# Side-chain changes at a modelled antibody interface with ThiS

Target, the sulfur carrier protein ThiS: MNATAPHALRAKTRYETPTHDIEADGLRIQVNGDPREVYATTVTELVEELALDPRKVAVERNLEIVPRSLHAVTALAEGDRIELVQFVGGG

Starting antibody Fv: VH: QVQLVQSGAEVKKPGASVKVSCKASGHTFIYRYIHWVRQAPGQGLEWMGWIYPLSGNTNYAQKVQGRVTMTADTSTSTAYMDLRSLRSDDTAVYYCARESRRQPLGVWGQGTTVTVSS VL: DIVMTQTPLSLSVTPGQPASISCKSSQSLVLPNIPGFLYWYLQKPGQPPQLLIYEISNRASGVPDRFSGSGSGTDFTLKISRVEAEDVGIYYCMQALELPLTFGQGTKVEIK

Modelled complex:
Amino acid sequence: MNATAPHALRAKTRYETPTHDIEADGLRIQVNGDPREVYATTVTELVEELALDPRKVAVERNLEIVPRSLHAVTALAEGDRIELVQFVGGG
Amino acid sequence: QVQLVQSGAEVKKPGASVKVSCKASGHTFIYRYIHWVRQAPGQGLEWMGWIYPLSGNTNYAQKVQGRVTMTADTSTSTAYMDLRSLRSDDTAVYYCARESRRQPLGVWGQGTTVTVSS
Amino acid sequence: DIVMTQTPLSLSVTPGQPASISCKSSQSLVLPNIPGFLYWYLQKPGQPPQLLIYEISNRASGVPDRFSGSGSGTDFTLKISRVEAEDVGIYYCMQALELPLTFGQGTKVEIK
């Protein structure tokens, strides 16, 4: 009786997870000088995550003012330096 | 990994309301916009609005403004879309979709068929 | 609102042949130094839409490399280098530059 130990060829079935799959990890940024981990992907989302009113916030990213019309489309990146000022009252 | 599971099909009469639920898996529910998109039979896709679950902030498409309320229950990771004063042209499949990083409608629920007929 | 216009609305393709779908926006979706706001979705029969291409040209996770996106300004293109049976469905472009999010009318792709 001939028993041969099989070579188990492992099928390479790994479905590659691209770099964009890092969405579960937060970004490490500074907000008004304080280190912070955030889940936001845009300036608007950061304002929402910080429980501020998106309509009443001025934002500077990496020493450049982000115009309000661009808050929703300005992506955050690891290591960003964000300065926020929320207006109080009428605006 | 992330899944959105929606409530079952609904049949309604004109003038009634419908509330569709969308349960998300995963711990990032409160930090991602949840969108609602509908598709009338044989038609294209129409965005209805979104909610940010942490704040409850919403934005509604003008066509449904005044008739829709979107809410989120963070303790159950469930979003809701309540559409009132239903008309026959509200007959559609209603989808919830979650924002992914740089992908506004990255993950979609299976859809909920709402039929409005007299 | 930004109007998105797709052509053709229907496309019948022999398996293994290329396909090309055009999407035009009523205003530019590209801003200086910001990735463009144009997305492609596939809705297979009986399924919800699924993301194929984000920010004009990036393939979403799990999307085969036979799919490619290109374009700038107001003119965008989705190409399938070799259409397969699993590619059957309705393709939508979408803009995410501003709310409301708006879709093209859809392009139905069938195997001939």

The site on ThiS comprises helical residues E45, E48, E49 and L70, strand residues L27 and V38, and loop residues that include T13, R14, E23, D25, Y39 to T42 and V73 to A75. All structures and binding effects described here come from computation, and none has been measured.

Antibody residues carry the prefix H: or L: for the heavy or light chain, and target residues have no prefix. Numbering runs sequentially along each chain. Every step is made on, and compared with, the template, meaning the best design up to that point. The first template is the starting Fv, which cannot be placed on the target with confidence.

## The heavy-chain loops and the CDR-L2 region

Step 1 combines H:H27F + L:S61F, in CDR-H1 and CDR-L2, and the variant is predicted to bind more weakly. Two polar side chains give way to hydrophobic rings. Neither template nor variant has a reliable pose, so the loss cannot be traced to a contact or assigned to either change.

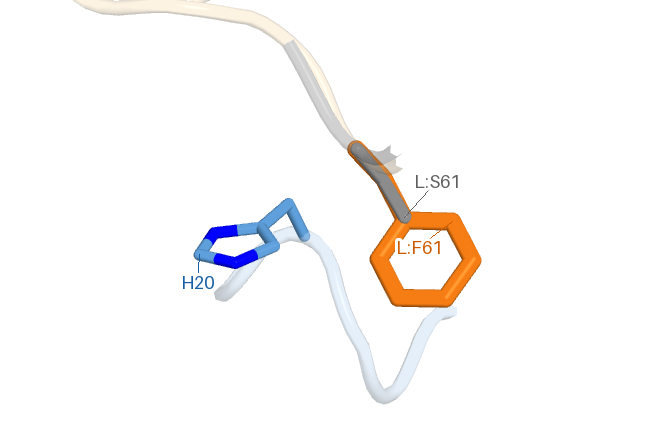
L:S61F near target H20, with the template laid onto the variant's pose; in the close-ups the old side chain is gray, the new one orange and target residues blue. Only one of the repeated predictions is pictured each time, with dashes for its possible hydrogen bonds; only those that persist from model to model count as bonds in the text.

Step 2, H:E99Y in CDR-H3, leaves predicted binding about the same. The partners of the original glutamate are uncertain, and the tyrosine only grazes E45. Trading the acid for a ring brings no evident benefit in this background, and the template keeps H:E99.

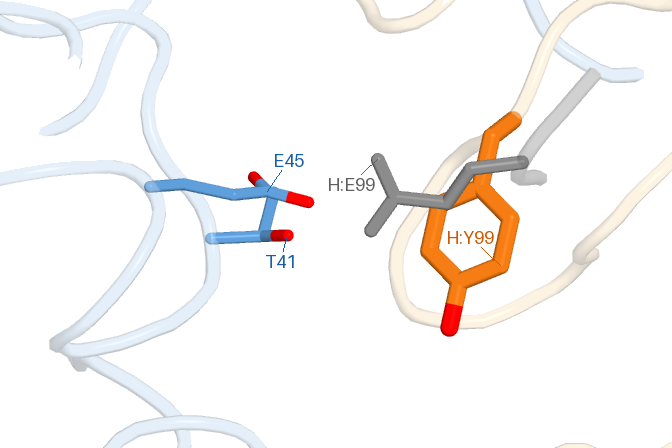
H:E99Y with target residues T41 and E45.

In step 3, H:R98E at the base of CDR-H3 gives a predicted loss. The change reverses a positive charge, which could be unfavorable near a site with so many acids. That remains conjecture, since the placement of the antibody is uncertain both before and after.

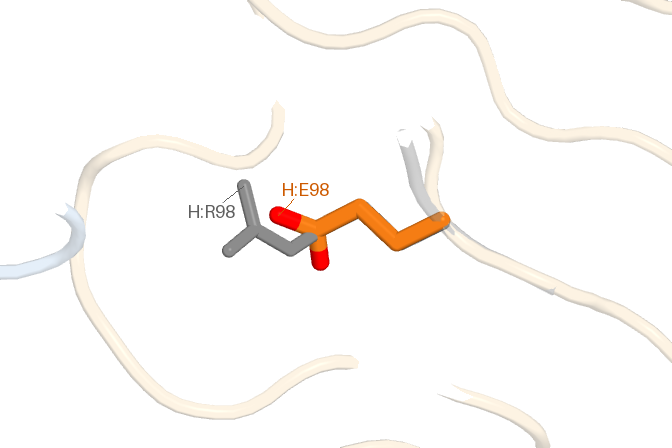
H:R98E, with the template laid onto the variant's pose and no target residue near enough to draw.

With H:N57Y in CDR-H2, step 4, the antibody is predicted to bind more weakly. A small amide becomes a bulky aromatic side chain, but neither version docks convincingly, and no dependable contact explains the result.

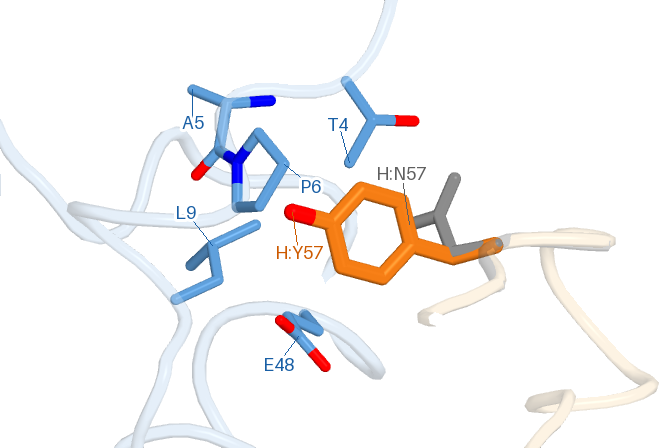
H:N57Y with target T4, A5, P6, L9 and E48, the template being laid onto the variant's pose.

Step 5 makes L:Y54R, in the framework just before CDR-L2, and the result is a predicted loss. The pose remains unresolved, so the cause is unclear. Adding a positive charge is evidently not sufficient in itself, and the starting Fv remains the template.

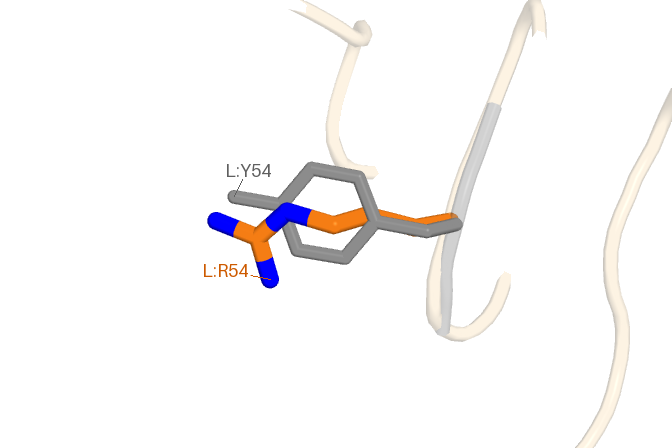
L:Y54R, with the template laid onto the variant's pose and no target residue within drawing range.

## CDR-L1 and CDR-L3

Step 6 combines L:L31P + L:F37K, both in CDR-L1, and the variant is predicted to bind far more tightly. Where the template has no settled placement, the variant makes defined contacts. L:P31 rests against L70, while L:K37 lies along V73 and forms a hydrogen bond to its backbone.

Proline offers a compact nonpolar surface and restricts loop motion. Lysine pairs an aliphatic stem with a terminal hydrogen-bond donor, which phenylalanine lacks. Either feature could help seat the loop on this hydrophobic patch, but their contributions cannot be separated. Both changes enter the template.

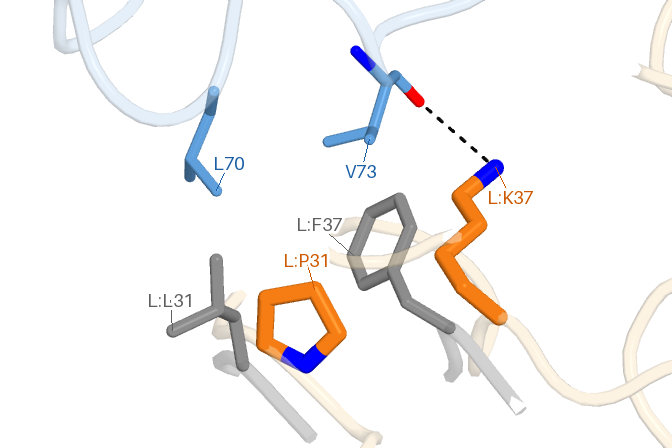
L:L31P + L:F37K with target residues L70 and V73.

In step 7, L:P100T in CDR-L3, the modelled interface improves. Neither proline nor threonine touches the target consistently, and the differences appear elsewhere. H:R32 gains packing against E23, H:E99 gains a hydrogen bond to T41, and L:S61 meets P18. Meanwhile H:H27 leaves Y39, and H:Y33 loses both its packing against T44 and a backbone hydrogen bond to E45. The effect is probably indirect, perhaps a shift in how CDR-L3 supports the heavy-chain loops. The change is carried forward.

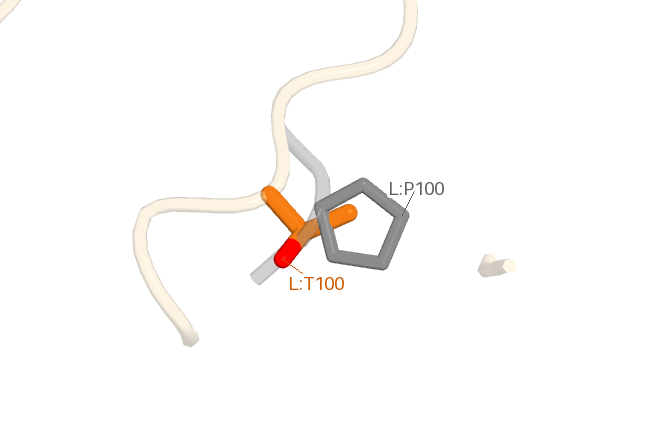
L:P100T, with no target residue close enough to be drawn.

## The heavy chain and the helix bearing E45 and E48

Step 8, H:N57K in CDR-H2, yields a predicted gain. The asparagine only brushes E48, whereas the longer, positively charged lysine forms a salt bridge with it. Tyrosine at this position gives a loss in step 4, which suggests that charge with reach matters more than added size, although the two are tested on different templates. H:K57 is retained.

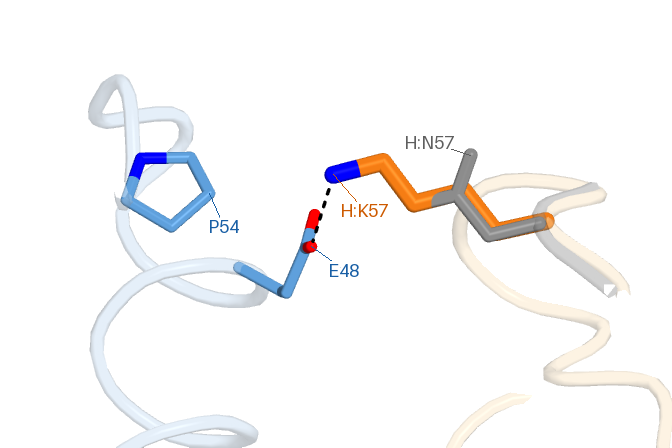
H:N57K with target residues E48 and P54.

Step 9 introduces H:Y33K in CDR-H1, and the antibody is predicted to bind more tightly. The tyrosine lies against E45, and the lysine turns that contact into a salt bridge, plausibly a better match for a carboxylate. In addition, H:E99 now packs against T41, and H:R101 forms a hydrogen bond to the backbone of Y39.

These gains apparently outweigh the lost contacts of H:L54 with E48, L:G62 with E16 and L:P64 with T13. The template takes up the change and now presents a lysine to each of E45 and E48.

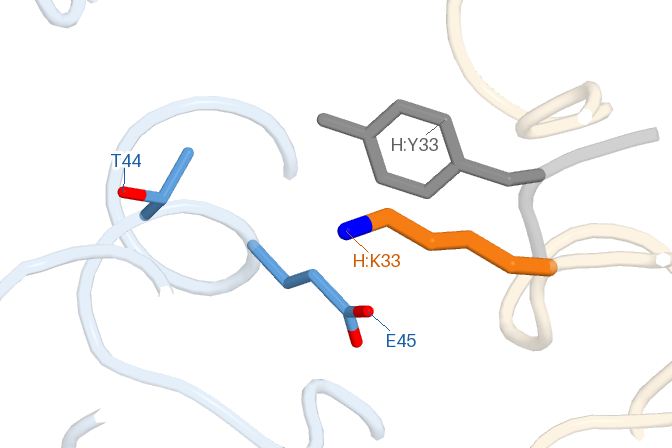
H:Y33K with target residues T44 and E45.

With H:Q103D in CDR-H3, step 10, the modelled interface deteriorates. Neither side chain has a persistent target contact. However, the salt bridge from H:R98 to E23 disappears, and new packing of L:L99 against A72 does not appear to compensate. The added acid may disturb the nearby arginines or the shape of the loop.

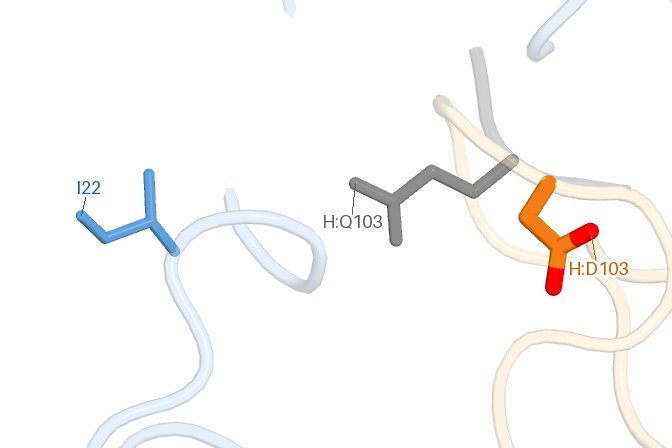
H:Q103D with target residue I22.

Step 11, H:Y52D in CDR-H2, produces a large predicted loss. In the template the tyrosine lies across E45 and E48, while with aspartate the complex can no longer be modelled reliably. The likely cost is twofold: a broad packing surface is removed, and a negative charge takes its place opposite two glutamates.

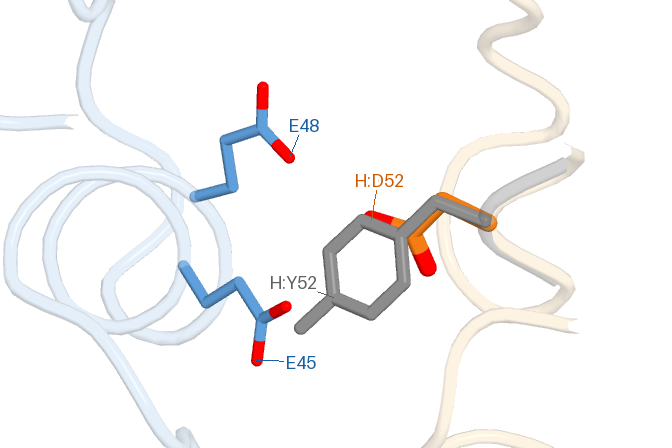
H:Y52D with target E45 and E48, the variant being laid onto the template's pose.

The step 12 variant, H:S55D in the same loop, is predicted to bind far more weakly. Serine makes only marginal contact with E48, but aspartate brings a like charge close to it, and H:K57 no longer packs against that glutamate. New contacts form from H:K33 to E45, H:R101 to D25 and L:G62 to E16 without rescuing the design. Repulsion is the probable cause, so even a position with little contact can be sensitive to charge.

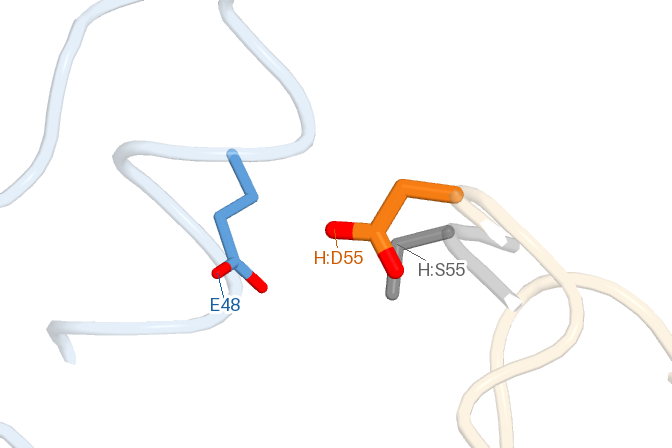
H:S55D with target residue E48.

In step 13, H:E99K in CDR-H3, the modelled interface deteriorates sharply. The glutamate packs against T41 and forms a hydrogen bond with it, but also sits close to E45, so a charge reversal looks attractive. Lysine keeps a hydrogen bond to T41 but not the packing. H:K33 loses its salt bridge to E45, H:R101 exchanges the backbone of Y39 for that of D25, L:I34 moves from V73 to L70, and L:G62 regains E16.

One reading is that H:E99 balances the basic residues around it, whereas another lysine displaces them. The neutral result with tyrosine in step 2 is compatible with this, since that change adds no positive charge and precedes H:K33.

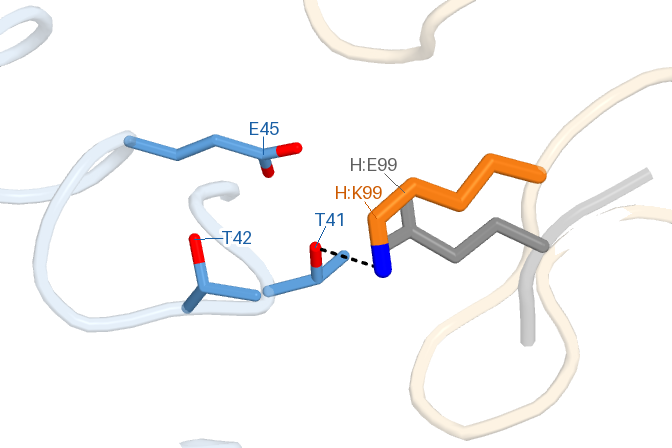
H:E99K with target residues T41, T42 and E45.

## The light-chain rim near E64 and V73

Step 14, L:N33H in CDR-L1, makes no appreciable difference to predicted binding. Asparagine and histidine each make only glancing contact with E64, as would be expected of a peripheral position that accepts either polar side chain. The template keeps the asparagine.

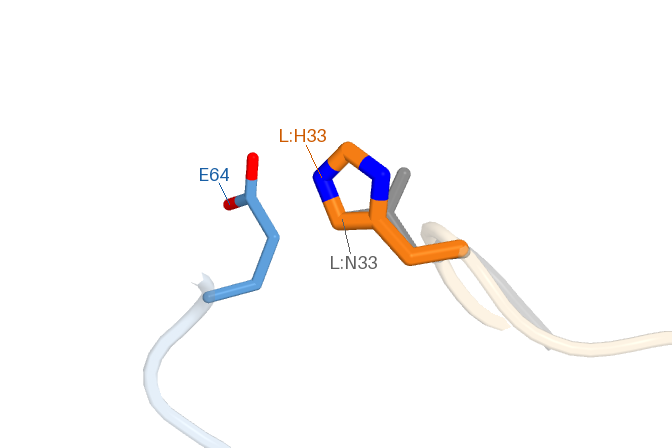
L:N33H with target residue E64.

Step 15 makes L:L97G in CDR-L3 and gives a predicted loss. Both residues scarcely reach V73, and the variant even adds contacts from L:G62, L:V63 and L:P64 to E16, K12 and T13, respectively. The contacts therefore do not explain the outcome. Glycine may loosen the loop or remove support within the antibody.

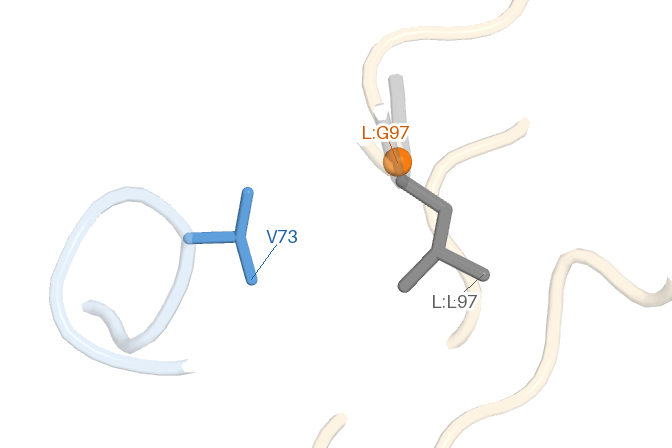
L:L97G with target residue V73.

## The surface around E23, Y39 and E49

With H:R32T in CDR-H1, step 16, the antibody is predicted to bind much more weakly. The arginine forms a salt bridge with E23, donates a hydrogen bond to the backbone of Y39 and packs against T41. The short, neutral threonine maintains none of these. The H:R98 salt bridge to E23 and the packing of H:E99 against T41 also vanish, suggesting that H:R32 both links separate target segments and helps to position CDR-H3.

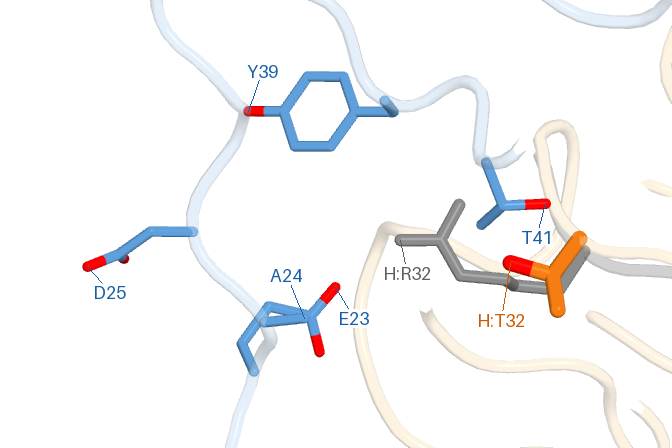
H:R32T with target residues E23, A24, D25, Y39 and T41.

Step 17 combines H:R101H + L:P32R, in CDR-H3 and CDR-L1, and the modelled interface deteriorates. Histidine preserves the arginine's backbone hydrogen bond to E23 and its packing against L27, but bonds to the backbone of L76 in place of Y39 and A40. On the light chain, proline and arginine alike only skim L70. H:R98 loses its salt bridge to E23, while L:G62 gains contact with E16 and L:P64 with T13 and R14. The heavy-chain position shows the greater rearrangement, but neither change is tested alone.

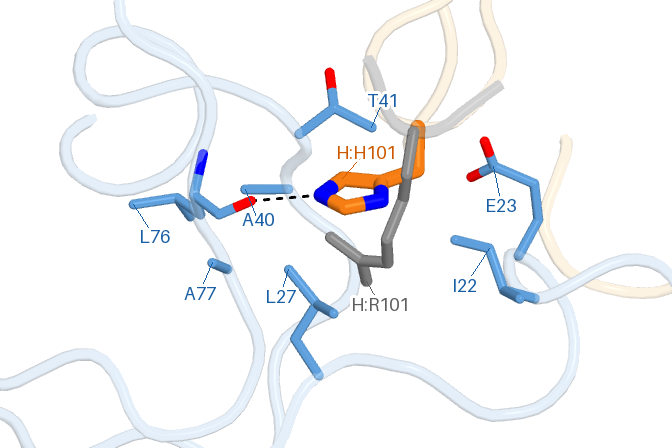
H:R101H with nearby target residues, including E23, L27, A40 and L76.

Step 18, H:L54G in CDR-H2, results in a predicted loss. Leucine packs against E49, and glycine, having no side chain, makes no lasting contact. Lost packing and a more flexible loop are both plausible causes. L:G62 again picks up E16, and L:P64 picks up T13 and R14, without making good the loss.

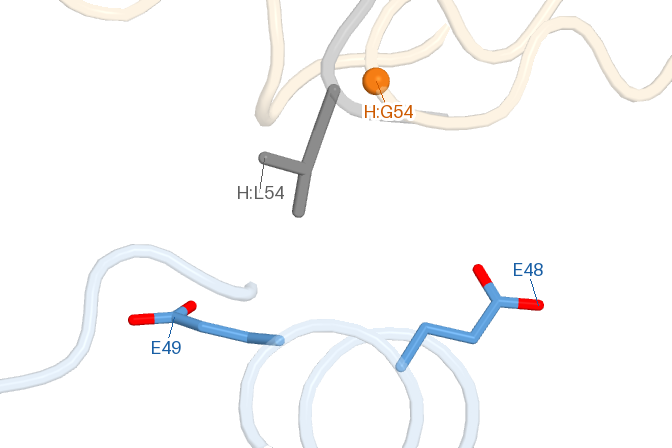
H:L54G with target residues E48 and E49.

## The interface as a whole

The best design of the series is the template established at step 9, which carries H:Y33K + H:N57K + L:L31P + L:F37K + L:P100T. It is predicted to bind far more tightly than the starting Fv, and its interface is modelled with confidence.

Its sequence is: VH: QVQLVQSGAEVKKPGASVKVSCKASGHTFIYRKIHWVRQAPGQGLEWMGWIYPLSGKTNYAQKVQGRVTMTADTSTSTAYMDLRSLRSDDTAVYYCARESRRQPLGVWGQGTTVTVSS VL: DIVMTQTPLSLSVTPGQPASISCKSSQSLVPPNIPGKLYWYLQKPGQPPQLLIYEISNRASGVPDRFSGSGSGTDFTLKISRVEAEDVGIYYCMQALELTLTFGQGTKVEIK

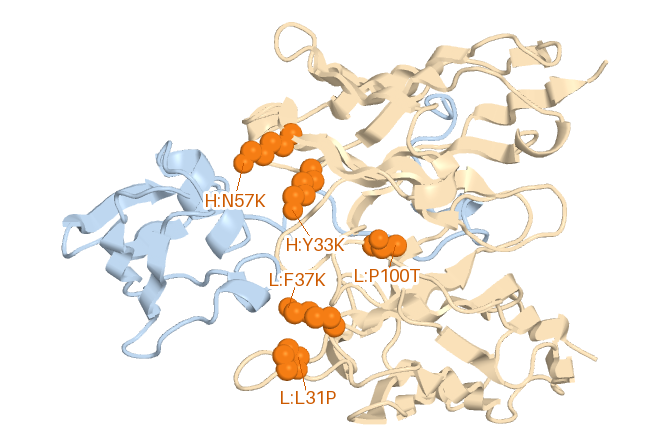
The whole final complex, with ThiS in pale blue, the antibody in pale orange and the side chains that differ from the start as orange spheres.

The predictions favor long, basic side chains placed opposite particular acids of ThiS: H:K33 at E45, H:K57 at E48, and H:R32 and H:R98 at E23. Hydrogen bonds to the target backbone accompany these salt bridges, from H:R32 to Y39 and from H:R101 to Y39 and A40. The acidic helix also appears to need packing partners, supplied by the aromatic H:Y52 across E45 and E48 and the aliphatic H:L54 at E49. H:Y31 lies against Y39 and E49, although no step tests it.

On the light chain, the models favor L:P31 and L:K37 as a pair, offering nonpolar surface to L70 and V73 and a donor to the V73 backbone, with L:I34 covering V73 and T74. Framework residues L:K44 and L:Q47 reach T13 and R14. L:T100 is preferred to proline and L:L97 to glycine, despite little or no direct contact.

The predictions disfavor aspartate at H:52 and H:55, facing the acidic helix, and also at H:103. They likewise disfavor shortening H:R32 or H:L54. Positive charge is not a general remedy: H:E99 is strongly preferred to lysine even beside E45. In these models, a new basic residue serves best where it reaches a specific partner and leaves the existing salt bridges intact.